Client: What surface of the target does this antibody cover?

Consultant: Mostly strands of a NUDIX domain-containing protein from Bacillaceae, rich in aromatic and aliphatic side chains, plus nearby loops. Every structure and outcome we discuss is predicted by a model rather than measured.

Client: Here is the target: MKLTKNNGREFLNFISISEEEIVDYLPLAGSFAVIKCEGKYLMCYNIWRKQWELPAGRREGDETPKECAIRELFEETGQIVSDLDFKGLLKFQKTISGEVGYNPVYFTEMVRLQPHT

And the starting Fv: VH: EVQLVESGGGVVQPGRSLRLSCAASGFTFSKYLMHWVRQAPGKGLEWVAVITGDGTLKYYADSVKGRFTISRDNSKSTLYLQMNNLRAEDTAVYYCAREGFEGTGGVVLLTPGFDYWGQGTLVTVSS VL: QSVLTQPPSVSAAPGQKVTISCSGSSSKVFLDFYSWYQQLPGTAPKLLIYDINKRASGIPDRFSGSKSGTSATLGITGLQTGDEADYYCGTFHIFSFREVFGGGTKLTVL

Computed backbone of the complex, before any changes:
């Protein structure tokens, strides 16, 4: 038996859109912050799901999807950025309910990671 | 030197099971994502499965999902593939391959790319 | 089916240059982490290029990688008869950890 099932979600598609078009896609789930450094991708360990994941989390308060990605990146990895590039939406389907949702995906490439915490 | 050595291939009838092993040496096995990749005779490469270094996350190609199980024993530096309900289309050379996965303290850097491969082991599924 | 498209074969004379293309679907490829593998006859694949244009350890600089749009290219200069092999591109999907390989290109050195 598998240890995890993609957190009860299945990747369906990646949708390349402009950031202004996000409002056309509901419901929005948490934002991803994809960081590339020297050909490598930054991951963080989720102790509850017992798995390595991209930095991500749900919006808090009235923050934008970008502000959410920046905050989650810092909270999970200690990396501080002033901006991220919007890349599109990760479309997923919940495996039990069949409901579809969308994760905003943000990206940057860094020359060097800041010291890890 | 990094080495990966597959074993456990053979000839089996459809519907039977087979367990492949990949013995790793020359590196800290537990730090690396490990993959199985197969190649049917005269055909291209097909990715089969991946397991993370701590063994907590596993993914499978749709063609094998529900029939194959990837696992690892980090104390023995060994990767496994349990293949159940084998079909003729599972006939292939099976390779284990290493992908980079380094870090501590709750973060890690994933290094995409299979930088070392074993020699492969042949699985033949025929009546 | 493979979502990465490669020509089934290419050929060139010793000493010449050849390029091998790998075209991906635009809907899949915002994180264009292309890799290239060489498979000599009867052997396991060997990593040549990772992260689009970075050479793996021990790979001579006559092997190069590049990307334009959703298409990746392997370049080989100063062709040698020992370069005759099958060449595969691959992409890593960061959200599912899946790898996808192209169908492969047979290089013949004439």
């Amino acid at each position: 038996m598998k240890l995890t099932k993609n957190n009860g979600r299945e990747f369906l598609n990646f949708i390349s859109i402009s950031e202004e078009e996000i409002v056309d896609y509901l419901p929005l789930a948490g934002s991803f912050a994809v960081i590339k450094c020297e050909g490598k991708y930054l991951m963080c360990y989720n102790i509850w799901r017992k798995q390595w994941e991209l930095p991500a989390g749900r919006r808090e308060g009235d923050e934008t999807p970008k502000e959410c990605a920046i905050r989650e990146l810092f909270e999970e990895t200690g990396q501080i950025v002033s901006d991220l590039d919007f890349k599109g939406l990760l479309k997923f389907q919940k495996t039990i309910s069949g409901e579809v949702g969308y994760n905003p995906v943000y990206f940057t490439e860094m020359v060097r990671l800041q010291p890890h915490t | 030197e990094v080495q990966l050595v597959e074993s456990g291939g053979g000839v089996v009838q459809p519907g039977r099971s087979l367990r492949l092993s990949c013995a790793a040496s020359g590196f800290t096995f537990s730090k690396y994502l490990m993959h199985w990749v197969r190649q049917a005779p005269g055909k291209g490469l097909e990715w089969v499965a991946v397991i993370t270094g701590d063994g907590t996350l596993k993914y499978y190609a749709d063609s094998v999902k529900g029939r194959f199980t990837i696992s690892r024993d980090n104390s023995k530096s060994t990767l496994y593939l349990q293949m159940n309900n084998l079909r003729a289309e599972d006939t292939a050379v099976y390779y284990c391959a290493r992908e980079g996965f380094e870090g501590t303290g709750g973060v890690v850097l994933l290094t995409p790319g299979f930088d070392y491969w074993g020699q492969g082991t042949l699985v033949t599924v025929s009546s | 089916q493979s979502v990465l498209t490669q020509p089934p074969s290419v050929s060139a004379a010793p000493g010449q240059k050849v390029t091998i293309s790998c075209s991906g679907s635009s809907s899949k490829v915002f994180l264009d982490f292309y890799s290239w593998y060489q498979q000599l006859p009867g052997t396991a694949p060997k990593l040549l290029i990772y992260d689009i244009n970075k050479r793996a350890s021990g790979i001579p600089d006559r092997f190069s990688g590049s990307k334009s749009g959703t298409s990746a290219t392997l370049g080989i200069t100063g062709l040698q008869t020992g370069d005759e092999a099958d060449y595969y591109c691959g992409t890593f999907h960061i959200f599912s950890f899946r790898e996808v390989f192209g169908g492969g290109t047979k290089l013949t050195v004439l």

Consultant: I mark binder residues HC or LC for heavy or light chain; unmarked residues are the target's. Numbering is sequential along each chain.

Client: What comes of HC Y59->F in CDR-H2 with LC D51->Y in CDR-L2?

Consultant: This design greatly underperforms the start in silico. The changes remove the hydroxyl that hydrogen-bonds to N6 and the carboxylate that pairs with K36. Either loss could matter, but no reliable pose emerges to show the new contacts.

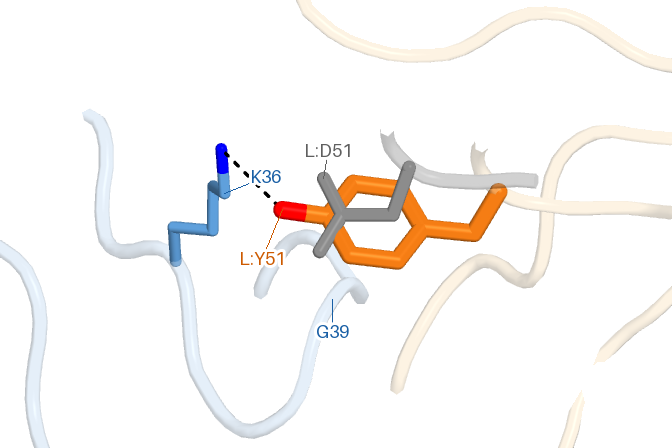
LC D51->Y near K36 and G39, with the old side chain gray, the new one orange and target residues blue. Only one of the repeated predictions is pictured each time, with dashes for its possible hydrogen bonds; a bond that most other predictions lack is treated as absent in the text.

Client: And HC D54->N with HC L57->P, both in CDR-H2?

Consultant: They are expected to enhance affinity, and become the running best. HC D54 only grazes Y45 and W52, whereas asparagine, which can donate hydrogen bonds, bonds to Y45 and the K50 backbone. Proline keeps leucine's contact with Q51, though HC Y59 loses N6. The new bonds plausibly help, but neither change is tested alone.

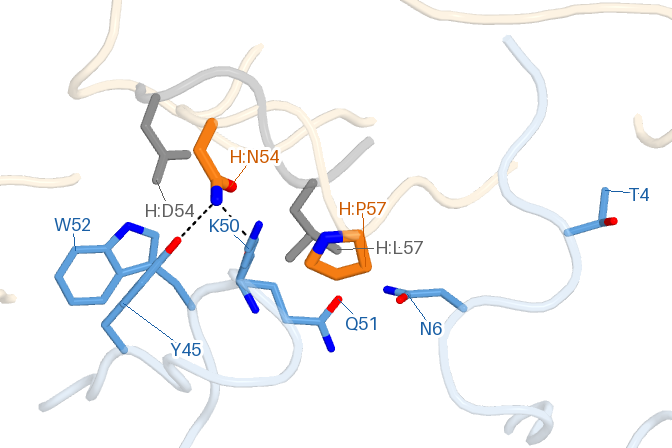
HC L57->P and HC D54->N near Y45, K50, Q51 and W52.

Client: How about HC L110->W and HC P112->E in CDR-H3?

Consultant: Predicted affinity falls below the running best. Tryptophan keeps the backbone bond to Y41 and the M43 contact, and adds packing against Y41. Glutamate largely gives up proline's contact with that ring, and a salt bridge from HC K65 to E10 disappears. A charge may suit this aromatic patch poorly.

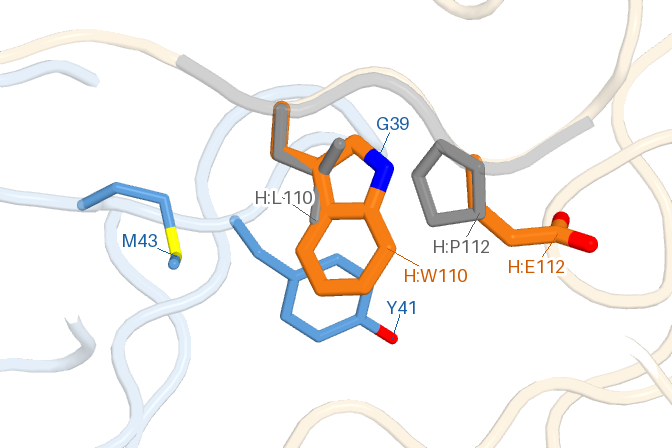
HC L110->W and HC P112->E beside G39, Y41 and M43.

Client: What does LC K54->Y do in CDR-L2?

Consultant: It performs about level in silico, so the running best stands. Lysine skims E38 and G39; tyrosine lies against both and hydrogen-bonds to the G39 backbone. The pose shifts, and F107 trades LC L31 for LC F30. The extra contacts bring no evident benefit.

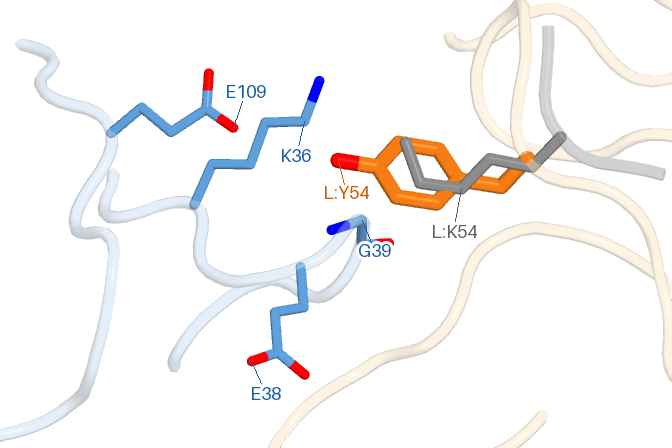
LC K54->Y near E38 and G39.

Client: And HC F101->L in CDR-H3 with LC H93->P in CDR-L3?

Consultant: That pair is expected to reduce affinity. The original rings rest against W52 and F11 respectively, and neither replacement holds a stable contact. Lost ring packing is a likely cause, though I cannot divide the blame.

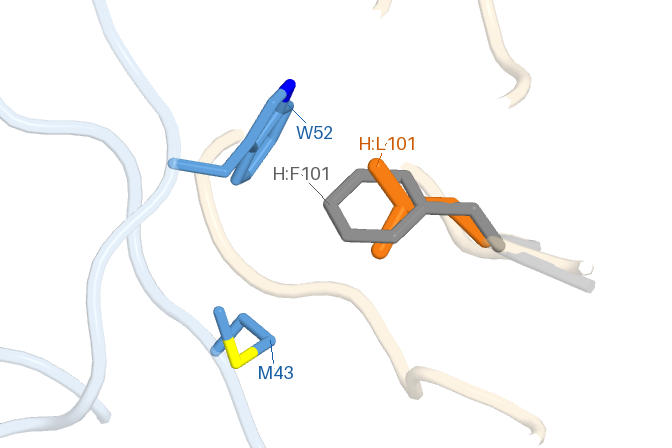
HC F101->L beside M43 and W52.

Client: What about LC F97->G in CDR-L3?

Consultant: It underperforms the running best in silico. Glycine has no side chain to cover M43. The pose moves, giving it a backbone bond with K2 and bringing LC S96 against F11, but these apparently cannot replace the ring.

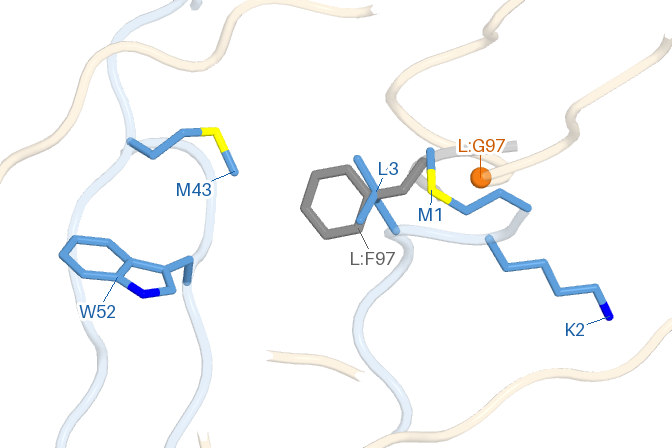
LC F97->G with K2, M43 and W52.

Client: How does HC V107->N in CDR-H3 fare?

Consultant: It is expected to enhance affinity and joins the running best. Valine touches L42; asparagine keeps that contact, reaches L113, and hydrogen-bonds to Q79 and the Q114 backbone. HC G105 also gains a backbone bond with H116, while HC E102 loses a salt bridge to K40. The amide seems to satisfy polar partners that valine cannot.

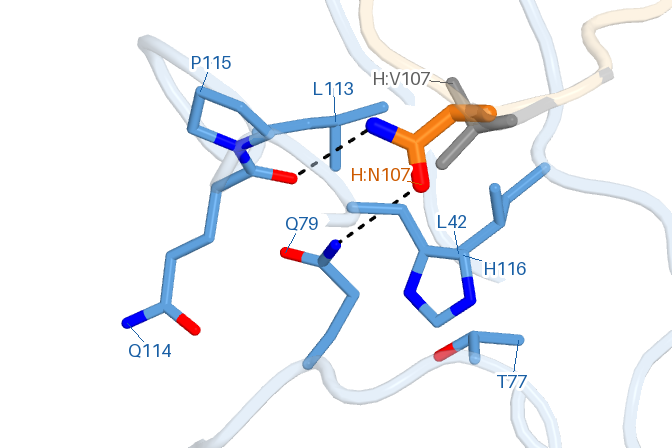
HC V107->N among L42, Q79, L113, Q114 and H116.

Client: And HC T56->K with HC Y59->L in CDR-H2?

Consultant: Modelled affinity drops sharply. Threonine sits against Q51, which lysine hardly reaches. Tyrosine, again packed and hydrogen-bonded to N6 in the running best, gives way to a leucine that just brushes T4. These losses probably outweigh the restored salt bridge between HC E102 and K40.

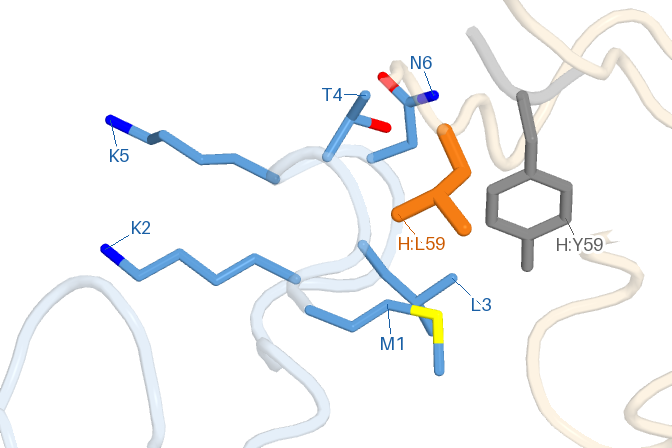
HC Y59->L near T4 and N6.

Client: What of HC G53->N in CDR-H2 with LC I94->L in CDR-L3?

Consultant: This design outperforms the running best in silico, and both changes carry forward. Asparagine hydrogen-bonds to W52, where glycine has no lasting contact. Leucine keeps Y41 but loses isoleucine's contact with L54. The new bond is an appealing explanation, although the credit belongs to the pair.

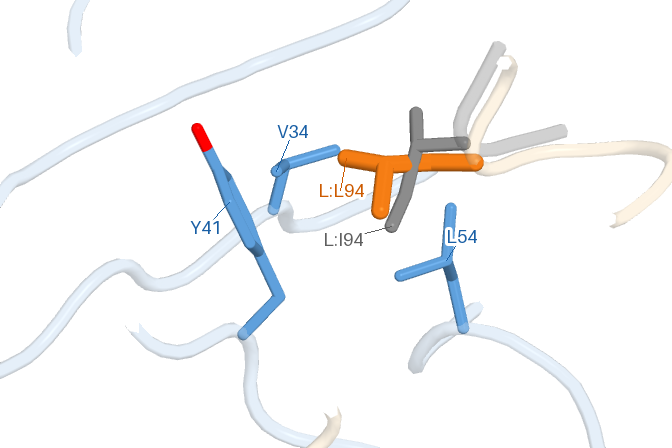
LC I94->L near V34, Y41 and L54.

Client: Suppose LC F33->S in CDR-L1 accompanies LC K54->Y?

Consultant: Expected affinity is essentially unchanged, and neither is kept. Both phenylalanine and serine only graze Y41, while tyrosine adds E38 to lysine's G39 contact. HC contacts around K50, Q51 and W52 rearrange, with gains and losses that may cancel.

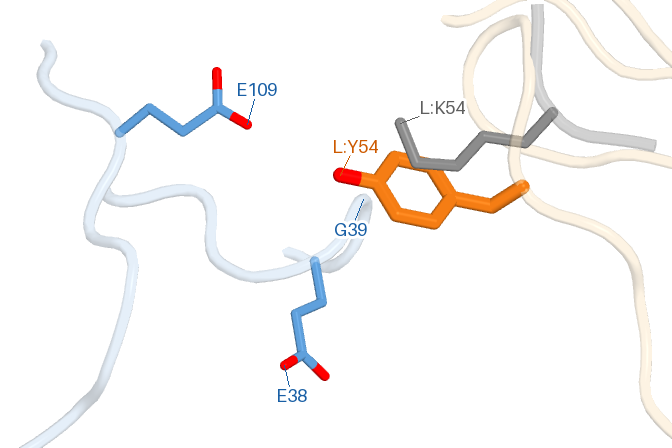
LC K54->Y with E38, G39 and E109.

Client: And HC P57->I in CDR-H2 with HC E102->D in CDR-H3?

Consultant: Together they underperform in silico. Isoleucine meets N6 and N7 instead of Q51, and aspartate forms a K40 salt bridge that glutamate lacks in the running best. The pose shifts, and CDR-H2 gains bonds to R49 and Q51 but loses those from HC N53 to W52 and HC T56 to K50, perhaps a poor exchange.

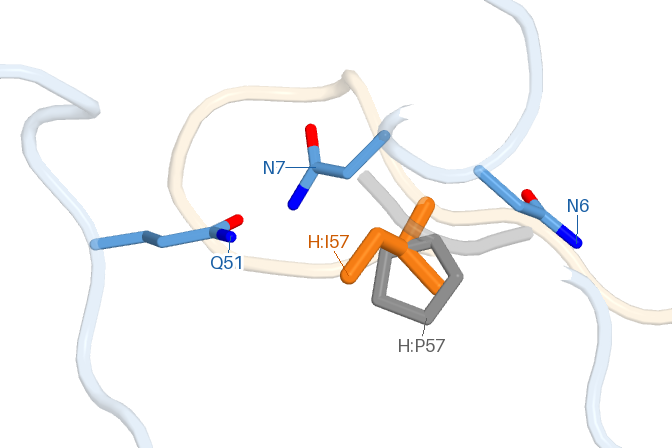
HC P57->I near N6, N7 and Q51, with the old binder laid onto the new pose.

Client: What about HC N107->V with LC F30->V in CDR-L1?

Consultant: They are expected to reduce affinity. HC V107 touches L42, T77 and H116, but the bonds to Q79 and Q114 vanish, as does the one from HC G105 to H116. LC V30 keeps F14 and adds F11, so I suspect the lost bonds.

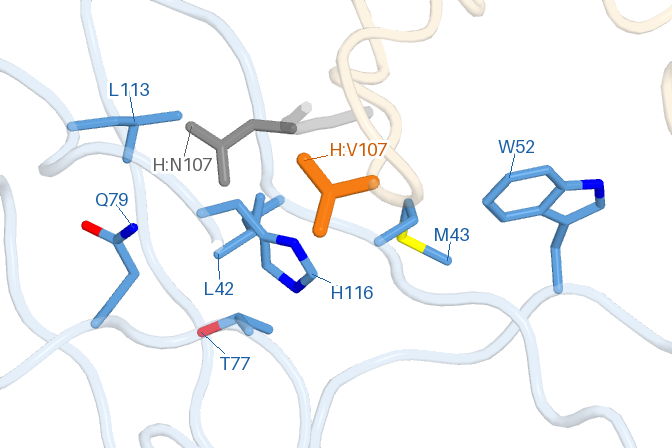
HC N107->V among L42, T77, Q79 and H116.

Client: And HC N107->V alone?

Consultant: It too underperforms in silico. Valine rests against L42 and T77, and the same hydrogen bonds disappear. This isolates the preference for asparagine over valine here.

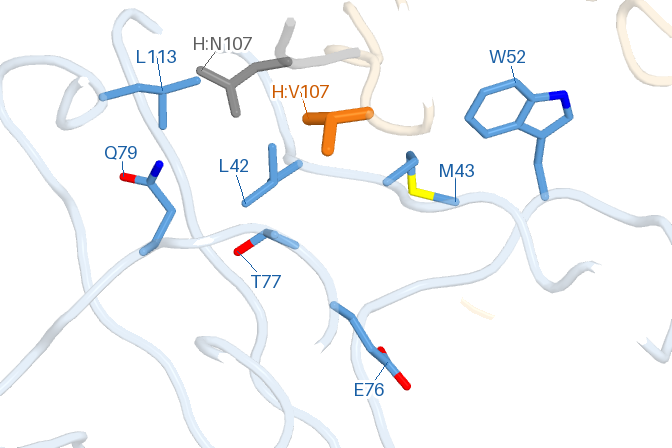
HC N107->V near L42, T77, Q79 and L113.

Client: How do HC L109->I and HC T111->I in CDR-H3 do?

Consultant: They are expected to reduce affinity greatly. HC I109 keeps K40 and L113 but swaps L42 for Y41, while HC I111 still touches K40. The pose shifts, costing HC N53 its W52 bond and HC T56 its hold on K50 and Q51, though neighboring contacts form. Altered side-chain shape may displace the binder, but the contacts do not fully explain so large a drop.

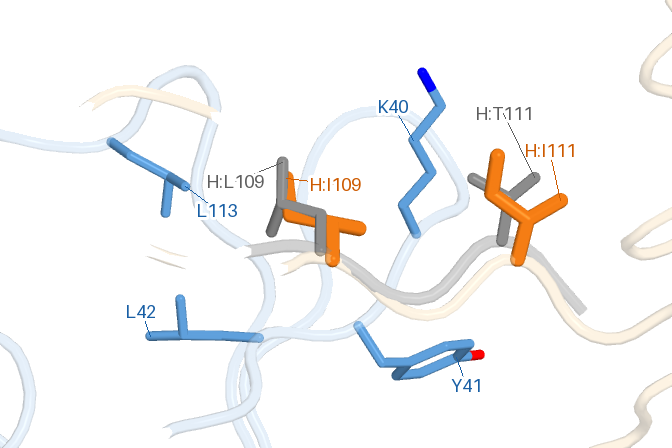
HC L109->I and HC T111->I along K40, Y41, L42 and L113.

Client: Which design is best overall?

Consultant: The one carrying HC G53->N, HC D54->N, HC L57->P, HC V107->N and LC I94->L. It far outperforms the start in silico, with a confidently predicted interface.

Its sequence is: VH: EVQLVESGGGVVQPGRSLRLSCAASGFTFSKYLMHWVRQAPGKGLEWVAVITNNGTPKYYADSVKGRFTISRDNSKSTLYLQMNNLRAEDTAVYYCAREGFEGTGGNVLLTPGFDYWGQGTLVTVSS VL: QSVLTQPPSVSAAPGQKVTISCSGSSSKVFLDFYSWYQQLPGTAPKLLIYDINKRASGIPDRFSGSKSGTSATLGITGLQTGDEADYYCGTFHLFSFREVFGGGTKLTVL

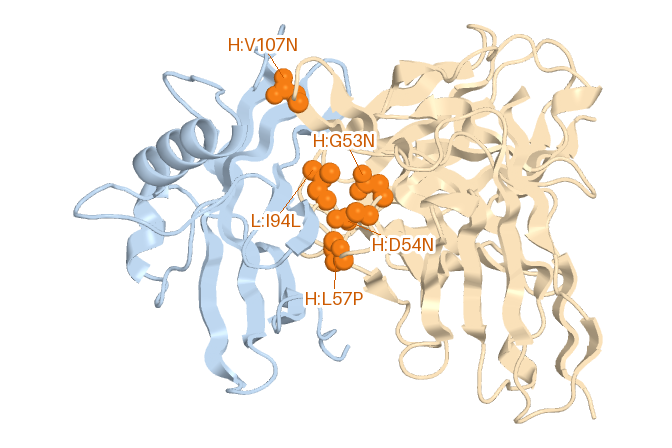
The final complex, with the target pale blue, the binder pale orange and changed side chains as orange spheres.

Client: So what does this target want from a binder?

Consultant: The predictions favor a CDR-H3 that pairs backbone to backbone with the target, HC V108 with M43 and HC L110 with Y41, while HC L109 lies against L42. Aromatics cover the nonpolar surface: HC F101 at M43 and W52, LC F97 at M43, and LC F95 at F32, L54, L90 and V105.

They also favor compact, neutral hydrogen-bonding side chains, most clearly HC N107 at Q79 and Q114, and probably HC N53 at W52 and HC T56 at K50. LC D51 supplies a negative charge for K36.

Avoid valine in place of HC N107, or stripping the ring from LC F97. Paired changes also caution against disturbing HC Y59, HC F101 or the stretch from HC L109 to HC P112. Extra contacts around E38 and G39 bring no predicted gain.